# Editing a minibinder against a DUF4907 protein

We start with a 79-residue minibinder that lays its second helix against a DUF4907 domain-containing protein from Flavobacteriaceae, with its fourth helix alongside. Every structure and binding effect here comes from prediction rather than measurement.

The target: MLIISSLVLLSAFWIFKKDELLSAKVIKVNNGYGYEVLYKENVIIKQEYIPAISYRKVFVSEADAWKVATLVKYKLKQREKPIIAIKDLDSLDVNINK

The starting design: QEEFPQQSSEFFQKLFKKGLDAFFGYIFIELLEQIEEKGLTDEKDIYDYITEYLKEEFKDLDEEQIKIASENILSIIMN

Computed backbone of the complex, before any changes:
Amino acid sequence: MLIISSLVLLSAFWIFKKDELLSAKVIKVNNGYGYEVLYKENVIIKQEYIPAISYRKVFVSEADAWKVATLVKYKLKQREKPIIAIKDLDSLDVNINK
Amino acid sequence: QEEFPQQSSEFFQKLFKKGLDAFFGYIFIELLEQIEEKGLTDEKDIYDYITEYLKEEFKDLDEEQIKIASENILSIIMN
């Protein structure tokens, strides 16, 4: 009985620790914002420009950058490819200007 | 082509030749889960697994690119 409980606790601890090690933050870039996704404080994704559009444009607000970074982190946790498409930017109401 | 994200591109540019940093983040998490699932704990076994995984996933990378990417991934996992 204690052996089974110990294995469950070890598994839960490991899962919780892995999720805690993945984080996201907004970064300041020139006249706008971007984001980073980190594992154990190592940057594994750095995105300075709005993804999915054909030219380089920084996020105009921290809120827009945070919304996209949060979606990227969510996709990583779901073991999905964290690809952002135009429809994702539209759904998140991200301000994209040419 | 795409230059985004720049910092991740520089960190792994030899692996992806720019533009696939979000895809690398996915591959990195996949590697972590596979290493845990297979019970790999020895540094050499983990390195060998990472190397073999990258060769299978990215057949157009040369051996030096694979080595550099594997060493960087191993460093992040082991620290």
């Amino acid at each position: 009985m204690l052996i089974i409980s110990s294995l469950v606790l070890l598994s839960a601890f490991w899962i919780f620790k892995k999720d805690e090690l993945l984080s996201a933050k907004v970064i300041k870039v020139n006249n706008g914002y971007g984001y980073e996704v980190l594992y154990k404080e190592n940057v594994i994704i750095k995105q300075e420009y709005i993804p999915a559009i054909s030219y380089r444009k920084v996020f105009v607000s921290e809120a827009d950058a945070w919304k996209v970074a949060t979606l990227v982190k969510y996709k990583l946790k779901q073991r999905e490819k964290p690809i952002i498409a135009i429809k994702d930017l539209d759904s998140l109401d991200v301000n994209i200007n040419k | 082509q795409e230059e985004f994200p720049q910092q991740s591109s520089e960190f792994f540019q030899k692996l992806f030749k720019k533009g696939l940093d979000a895809f690398f983040g996915y591959i990195f998490i996949e590697l972590l889960e596979q290493i845990e699932e297979k019970g790999l704990t020895d540094e050499k076994d983990i390195y060998d697994y990472i190397t073999e995984y990258l060769k299978e996933e990215f057949k157009d990378l040369d051996e030096e690119q694979i080595k550099i990417a594997s060493e960087n991934i191993l460093s992040i996992i082991m620290n």

On helix 2, the binder's Phe28 rests against target Tyr39 and Ile44, and its Leu32 against that same tyrosine. Its Tyr26 covers the target loop from Glu80 to Pro82, while its Glu30 and Glu33 pair with target Arg79. From helix 4, its Ile76 meets target Tyr39 and Asn42.

Each edit we discuss is in the binder, and each mutant is built on, and compared with, the best design so far.

## K17E, A22Q and E33D

The binder's Lys17 has no lasting contact, Ala22 grazes target Ile45 and Pro82, and Glu33 pairs with target Arg79. Together, these edits are predicted to stabilize the complex, and we keep them. The binder shifts, its Gln22 hydrogen-bonds to target Tyr35, and its shorter Asp33 bridges target Lys18 and Arg79. An acid plausibly suits that positive patch, though we cannot divide the credit.

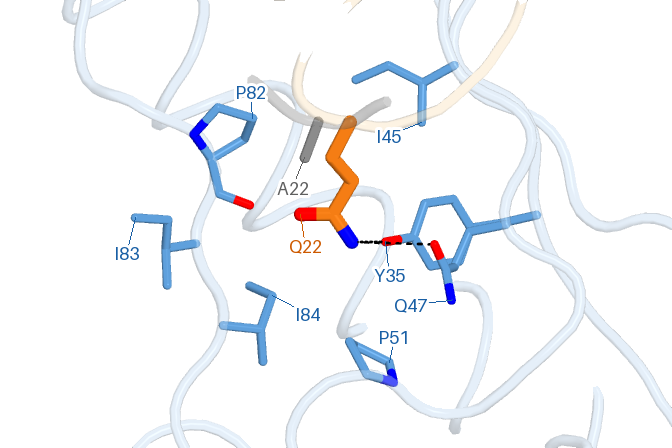
A22Q near target Tyr35, Ile45 and Pro82, with the old side chain gray, the new one orange and target residues blue. Each close-up shows one of several predicted models, with close polar atoms joined by dashes; some don't hold up in repeat predictions, and the text doesn't count them.

## Q22G

Now we remove the side chain that bonds to target Tyr35. Predicted stability is essentially unchanged, so Gln22 stays. The pose shifts, and glycine only brushes target Ile45 and Pro82. Apparently that hydrogen bond is dispensable here.

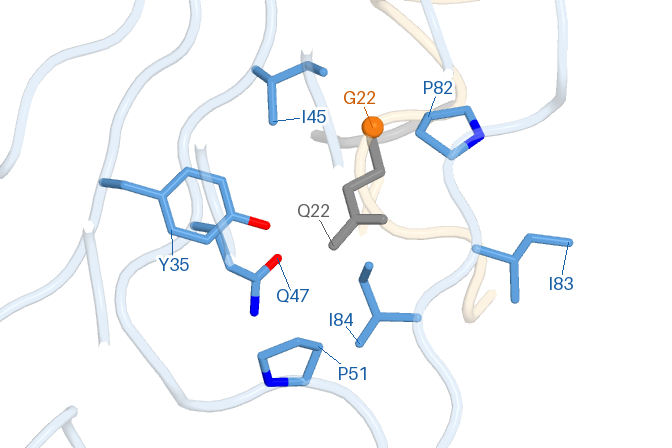
Q22G beside target Tyr35, Ile45 and Pro82.

## F16A

The binder's Phe16, on helix 1, has no regular partner on the target. Trimming it is predicted to leave stability about the same, and we set the edit aside. Alanine makes no contact either, although a shifted pose brings binder Phe4 against target Asn42 and Val43.

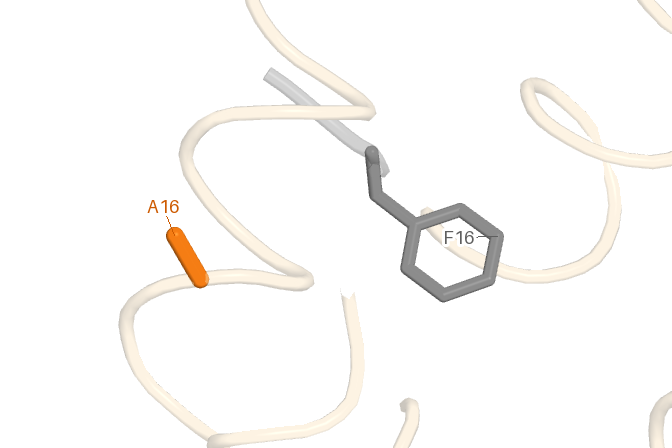
F16A, with the old binder overlaid on the new pose and no target residue near enough to draw.

## D21T

Binder Asp21, on helix 2, skims target Ile44 and Ile45. Threonine here is predicted to stabilize the complex, so we carry it forward. In an adjusted pose, it lies against target Lys46 and hydrogen-bonds to its backbone. A neutral side chain probably suits this greasy strand better than a carboxylate.

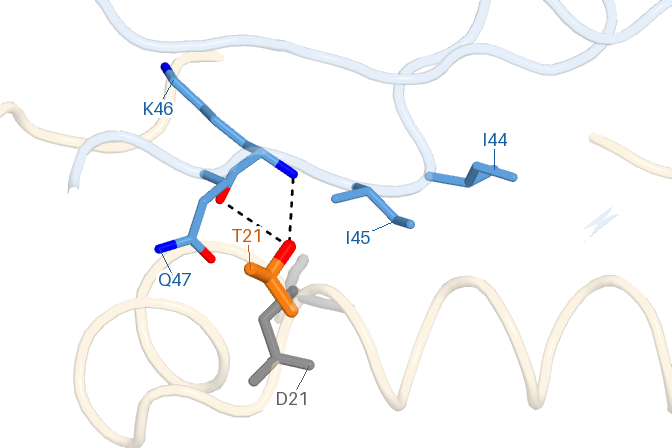
D21T along the target strand from Ile44 to Gln47.

## F4N and I29F

The binder's Phe4 sits in a loop without persistent contacts, while Ile29 nestles against target Leu22 and Arg79. This pair is predicted to destabilize the complex severely, and we drop it. No reliable pose emerges. A ring may crowd the space isoleucine fills, but F4N could also contribute.

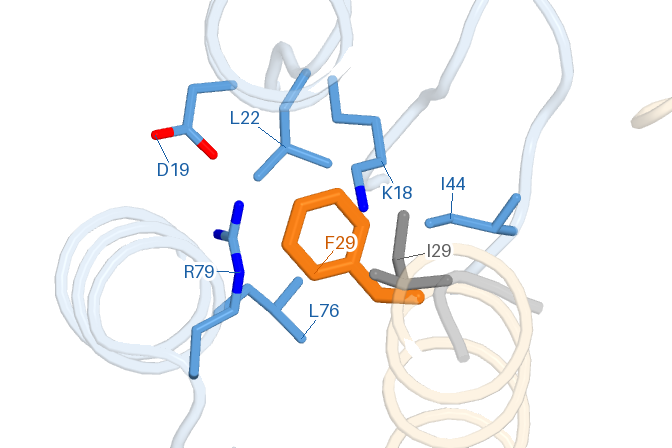
I29F among target Leu22, Ile44, Leu76 and Arg79.

## F28H and D33I

Binder Phe28 leans on target Tyr39 and Ile44, and binder Asp33 pairs with target Lys18 and Arg79. Strong destabilization is predicted, so both original residues stay. The binder can no longer be placed with confidence, perhaps because a hydrophobic contact turns polar just as the salt bridges lose their acid.

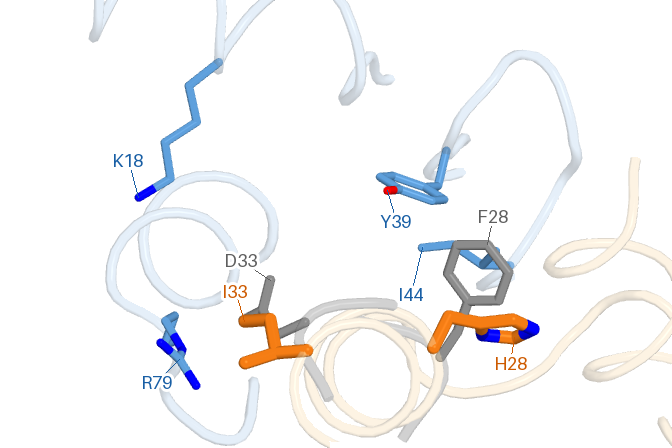
F28H and D33I near target Lys18, Tyr39, Ile44 and Arg79.

## Q6N and I77V

The binder's Gln6 holds no contact, and Ile77 makes a backbone hydrogen bond with target Lys40. Shortening both has little predicted effect, and we keep neither edit. Val77 only grazes that lysine, suggesting the bond contributes little.

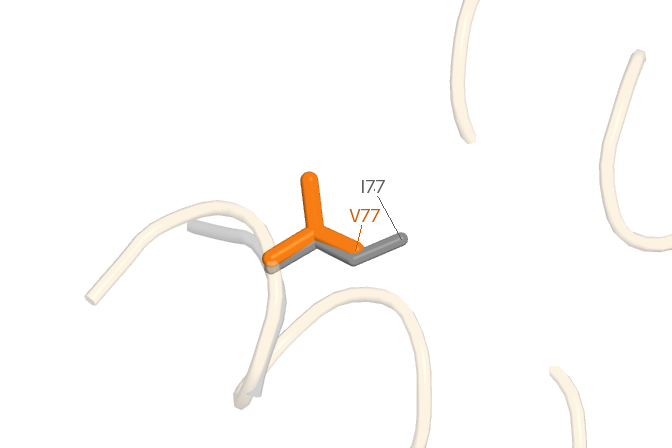
I77V, with no target residue near enough to draw.

## F16A and E30K

In the current pose, binder Phe16 touches target Glu48 and Tyr49, while binder Glu30 has no stable partner. The mutant is predicted to stabilize the complex and becomes the best design so far. Neither new residue holds a contact, but binder Phe12 settles against target Val43, and binder Thr21 bonds to target Gln47. Helix 1 may seat better, though the contacts give no clear explanation.

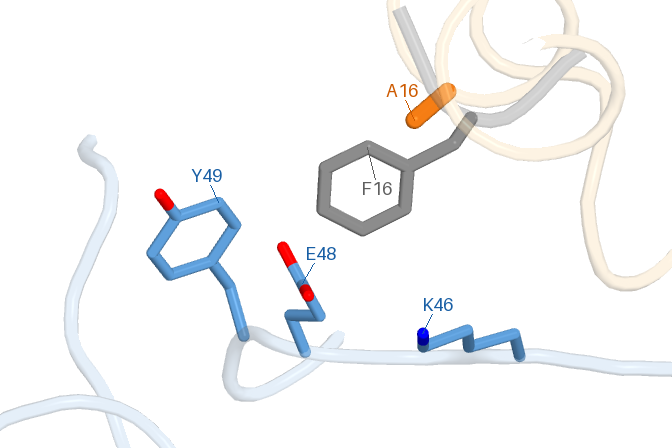
F16A beside target Lys46, Glu48 and Tyr49.

## F12Y, F23I and F24G

Binder Phe12 lies across target Val43, Ile44 and Lys46, while binder Phe23 and Phe24 lightly touch target Lys81 and Ile44, respectively. Changing all three is predicted to destabilize the complex sharply, and we discard them. Ile23 meets the target's Lys81, but Tyr12 and Gly24 lose contact. Lost hydrophobic cover, or glycine loosening helix 2, could be responsible.

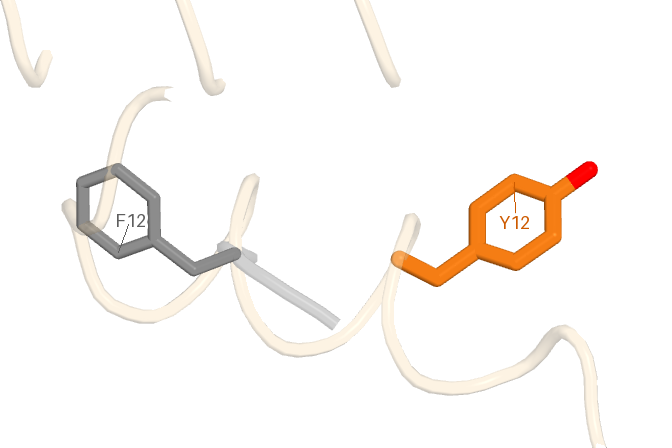
F12Y, with the old binder overlaid on the new pose and no target residue near enough to draw.

## F23W and G25D

Binder Phe23 brushes target Lys81, and binder Gly25 faces target Ile44, Ile45 and Leu76. These edits are predicted to destabilize the complex greatly and go no further. Trp23 reaches target Lys81 and Ile83, Asp25 presses into the hydrophobic trio, and binder Thr21 and Gln22 lose hydrogen bonds. Burying a charge is the likely cost, though tryptophan may share the blame.

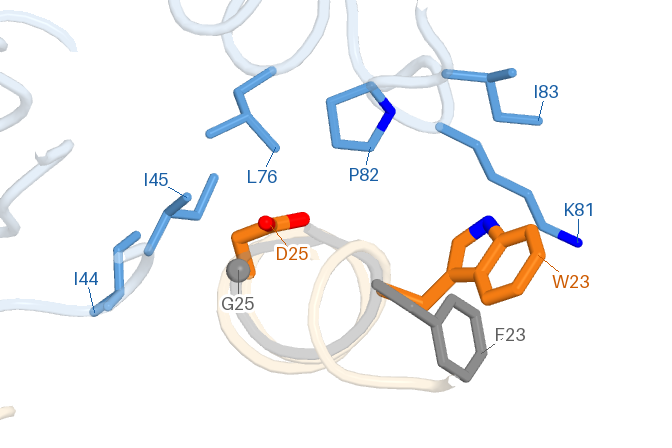
F23W and G25D near target Ile44, Ile45, Leu76, Lys81 and Ile83.

## F12Q and T21D

Here we replace binder Phe12, which covers target Val43, Ile44 and Lys46, and binder Thr21, which bonds to target Gln47. The prediction is a destabilized complex, so we leave both behind. Gln12 bonds to the backbone of target Val43, while Asp21 scarcely reaches the strand. The new bond probably cannot repay what is lost.

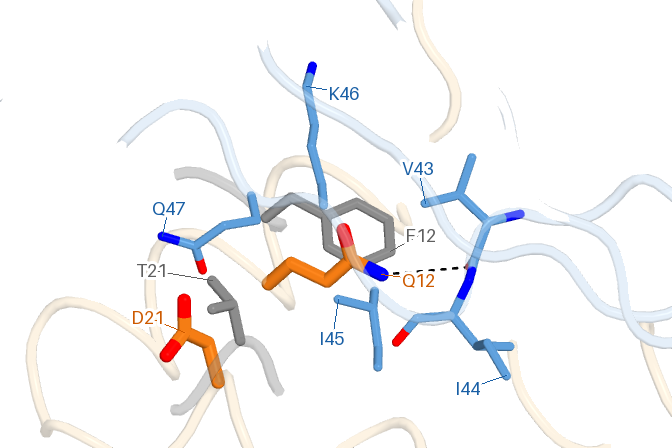
F12Q and T21D along target Val43 to Gln47.

## F24L and L32Q

Binder Phe24 skims target Ile44, and binder Leu32 rests against target Lys18 and Tyr39. We see a large predicted destabilization and retain neither edit. With no dependable pose, we have no contacts to explain it and cannot tell which edit matters.

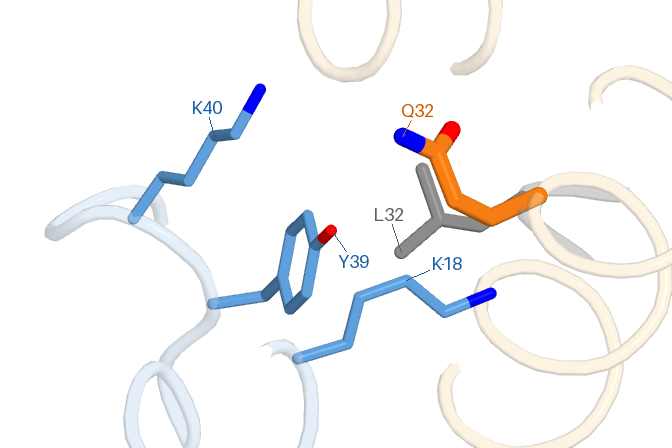
L32Q near target Lys18, Tyr39 and Lys40.

## F12M and G25L

Again we change binder Phe12, on the strand around target Val43, and binder Gly25, facing target Ile44, Ile45 and Leu76. The predicted effect is roughly neutral, and the best design so far stands. Met12 touches target Ile45, while Leu25 fills in against the trio and target Val37. There seems to be room here for nonpolar bulk.

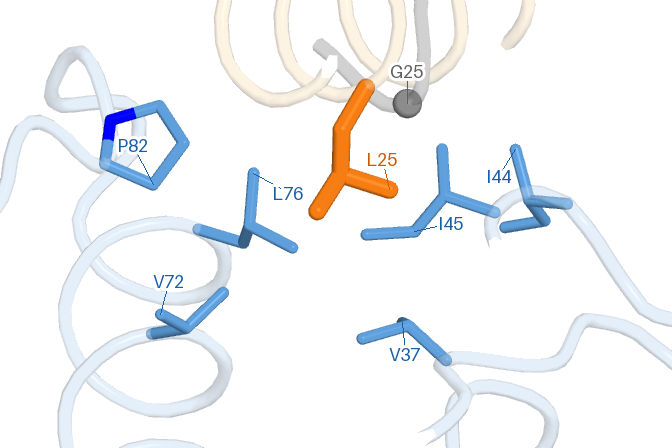
G25L among target Val37, Ile44, Ile45 and Leu76.

## Q7K and F12I

Binder Gln7 has no settled contact, while binder Phe12 spans target Val43, Ile44 and Lys46. This combination is predicted to stabilize the complex, and we adopt it. Lys7 stays free, and Ile12 holds the valine and isoleucine. Binder Gln13 and Ala16 now reach target Lys46, the glutamine through a hydrogen bond. Perhaps the smaller side chain lets helix 1 approach more closely.

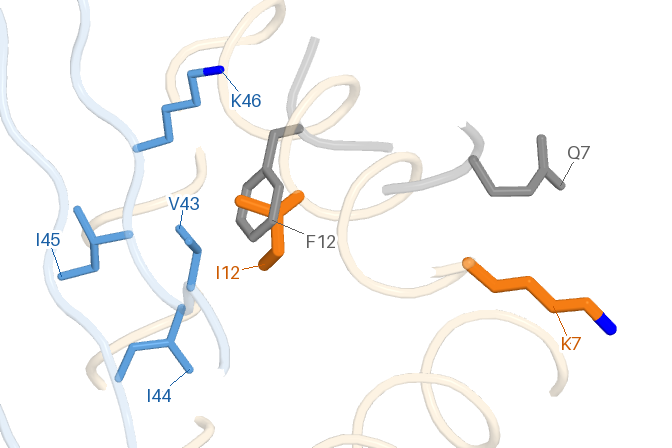
Q7K and F12I, with target Val43 to Lys46.

## T21A

Binder Thr21 now sits against target Ile45 and bonds to the backbone of target Lys46. Alanine is predicted to destabilize the complex substantially, so threonine stays. Ala21 merely skims the strand, and binder Gln22 loses its hold on target Ile45 and Pro82. In this setting, threonine seems to anchor its neighbor too.

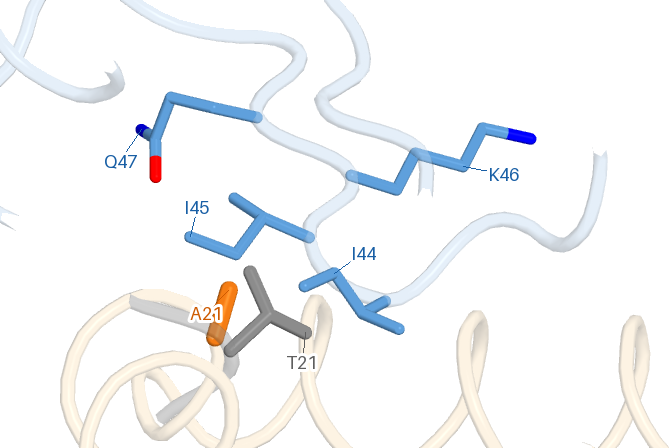
T21A beside target Ile44 to Gln47.

## I12F and T21A

We change binder Ile12, against target Val43 and Ile44, together with Thr21 and its bond to target Lys46. This mutant is predicted to destabilize the complex, though less than T21A alone, and we pass it over. Phe12 keeps isoleucine's partners, but binder Gln13 and Ala16 release target Lys46. Binder Gln22 gains target Val72, which may soften the loss.

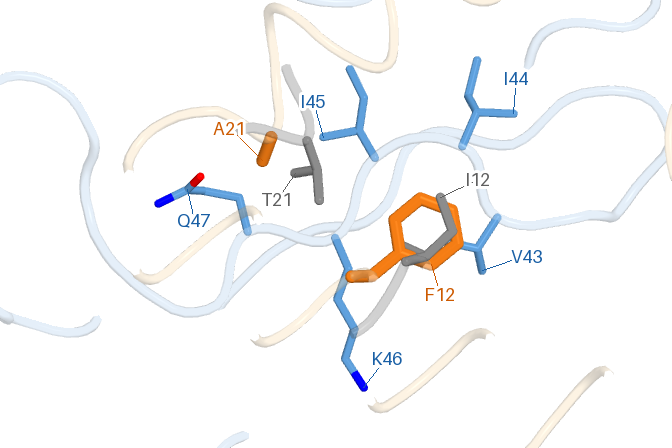
I12F and T21A along target Val43 to Gln47.

## T21A and L32K

This time we replace Thr21, bonded to the target strand, along with binder Leu32, which touches target Lys18 and Tyr39. The pair is predicted to stabilize the complex, and we keep both. Ala21 still makes only glancing contact. Lys32 lies along target Tyr39, while binder Gln6 meets target Asn42 and bonds to the backbone of target Val43.

Since T21A alone is unfavorable, L32K makes the difference in this background. Its contacts hardly explain why, especially with a like charge, target Arg79, nearby. The gain may come indirectly through Gln6.

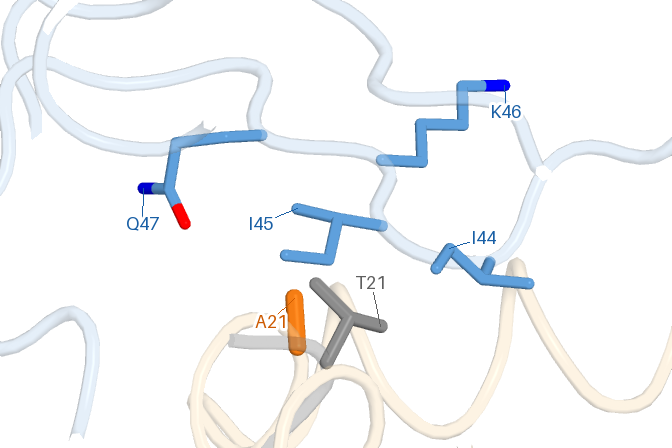
T21A next to target Ile44, Ile45, Lys46 and Gln47.

## What this target wants

That mutant is the best overall, with a confidently modelled interface and far greater predicted stability than the start.

The final design: QEEFPQKSSEFIQKLAEKGLAQFFGYIFIKLKDQIEEKGLTDEKDIYDYITEYLKEEFKDLDEEQIKIASENILSIIMN

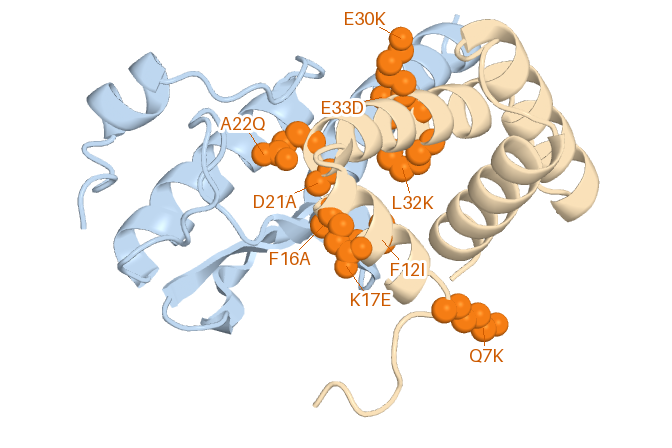
The whole final complex, with the target pale blue, the binder pale orange and side chains that differ from the start as orange spheres.

The predictions favor nonpolar cover over the target strand around Ile44, supplied by binder Ile12, Phe24, Phe28, Ile29 and Ile76. Binder Tyr26 covers the loop ending at target Pro82, and an acid at binder position 33 meets target Arg79. Binder glutamines at 6, 13 and 22 add hydrogen bonds, although the one at 22 appears optional.

Binder positions 21 and 32 seem to work together: the predictions favor threonine at 21 when 32 is leucine, and alanine with lysine most of all. They argue against aspartate at 21 or 25, polar side chains at 12 or 28, a ring at 29, and replacing Phe24. Most of those warnings come from combined edits, so they remain inferences. Overall, the predictions favor a snug hydrophobic center, with charges and hydrogen bonds around its rim.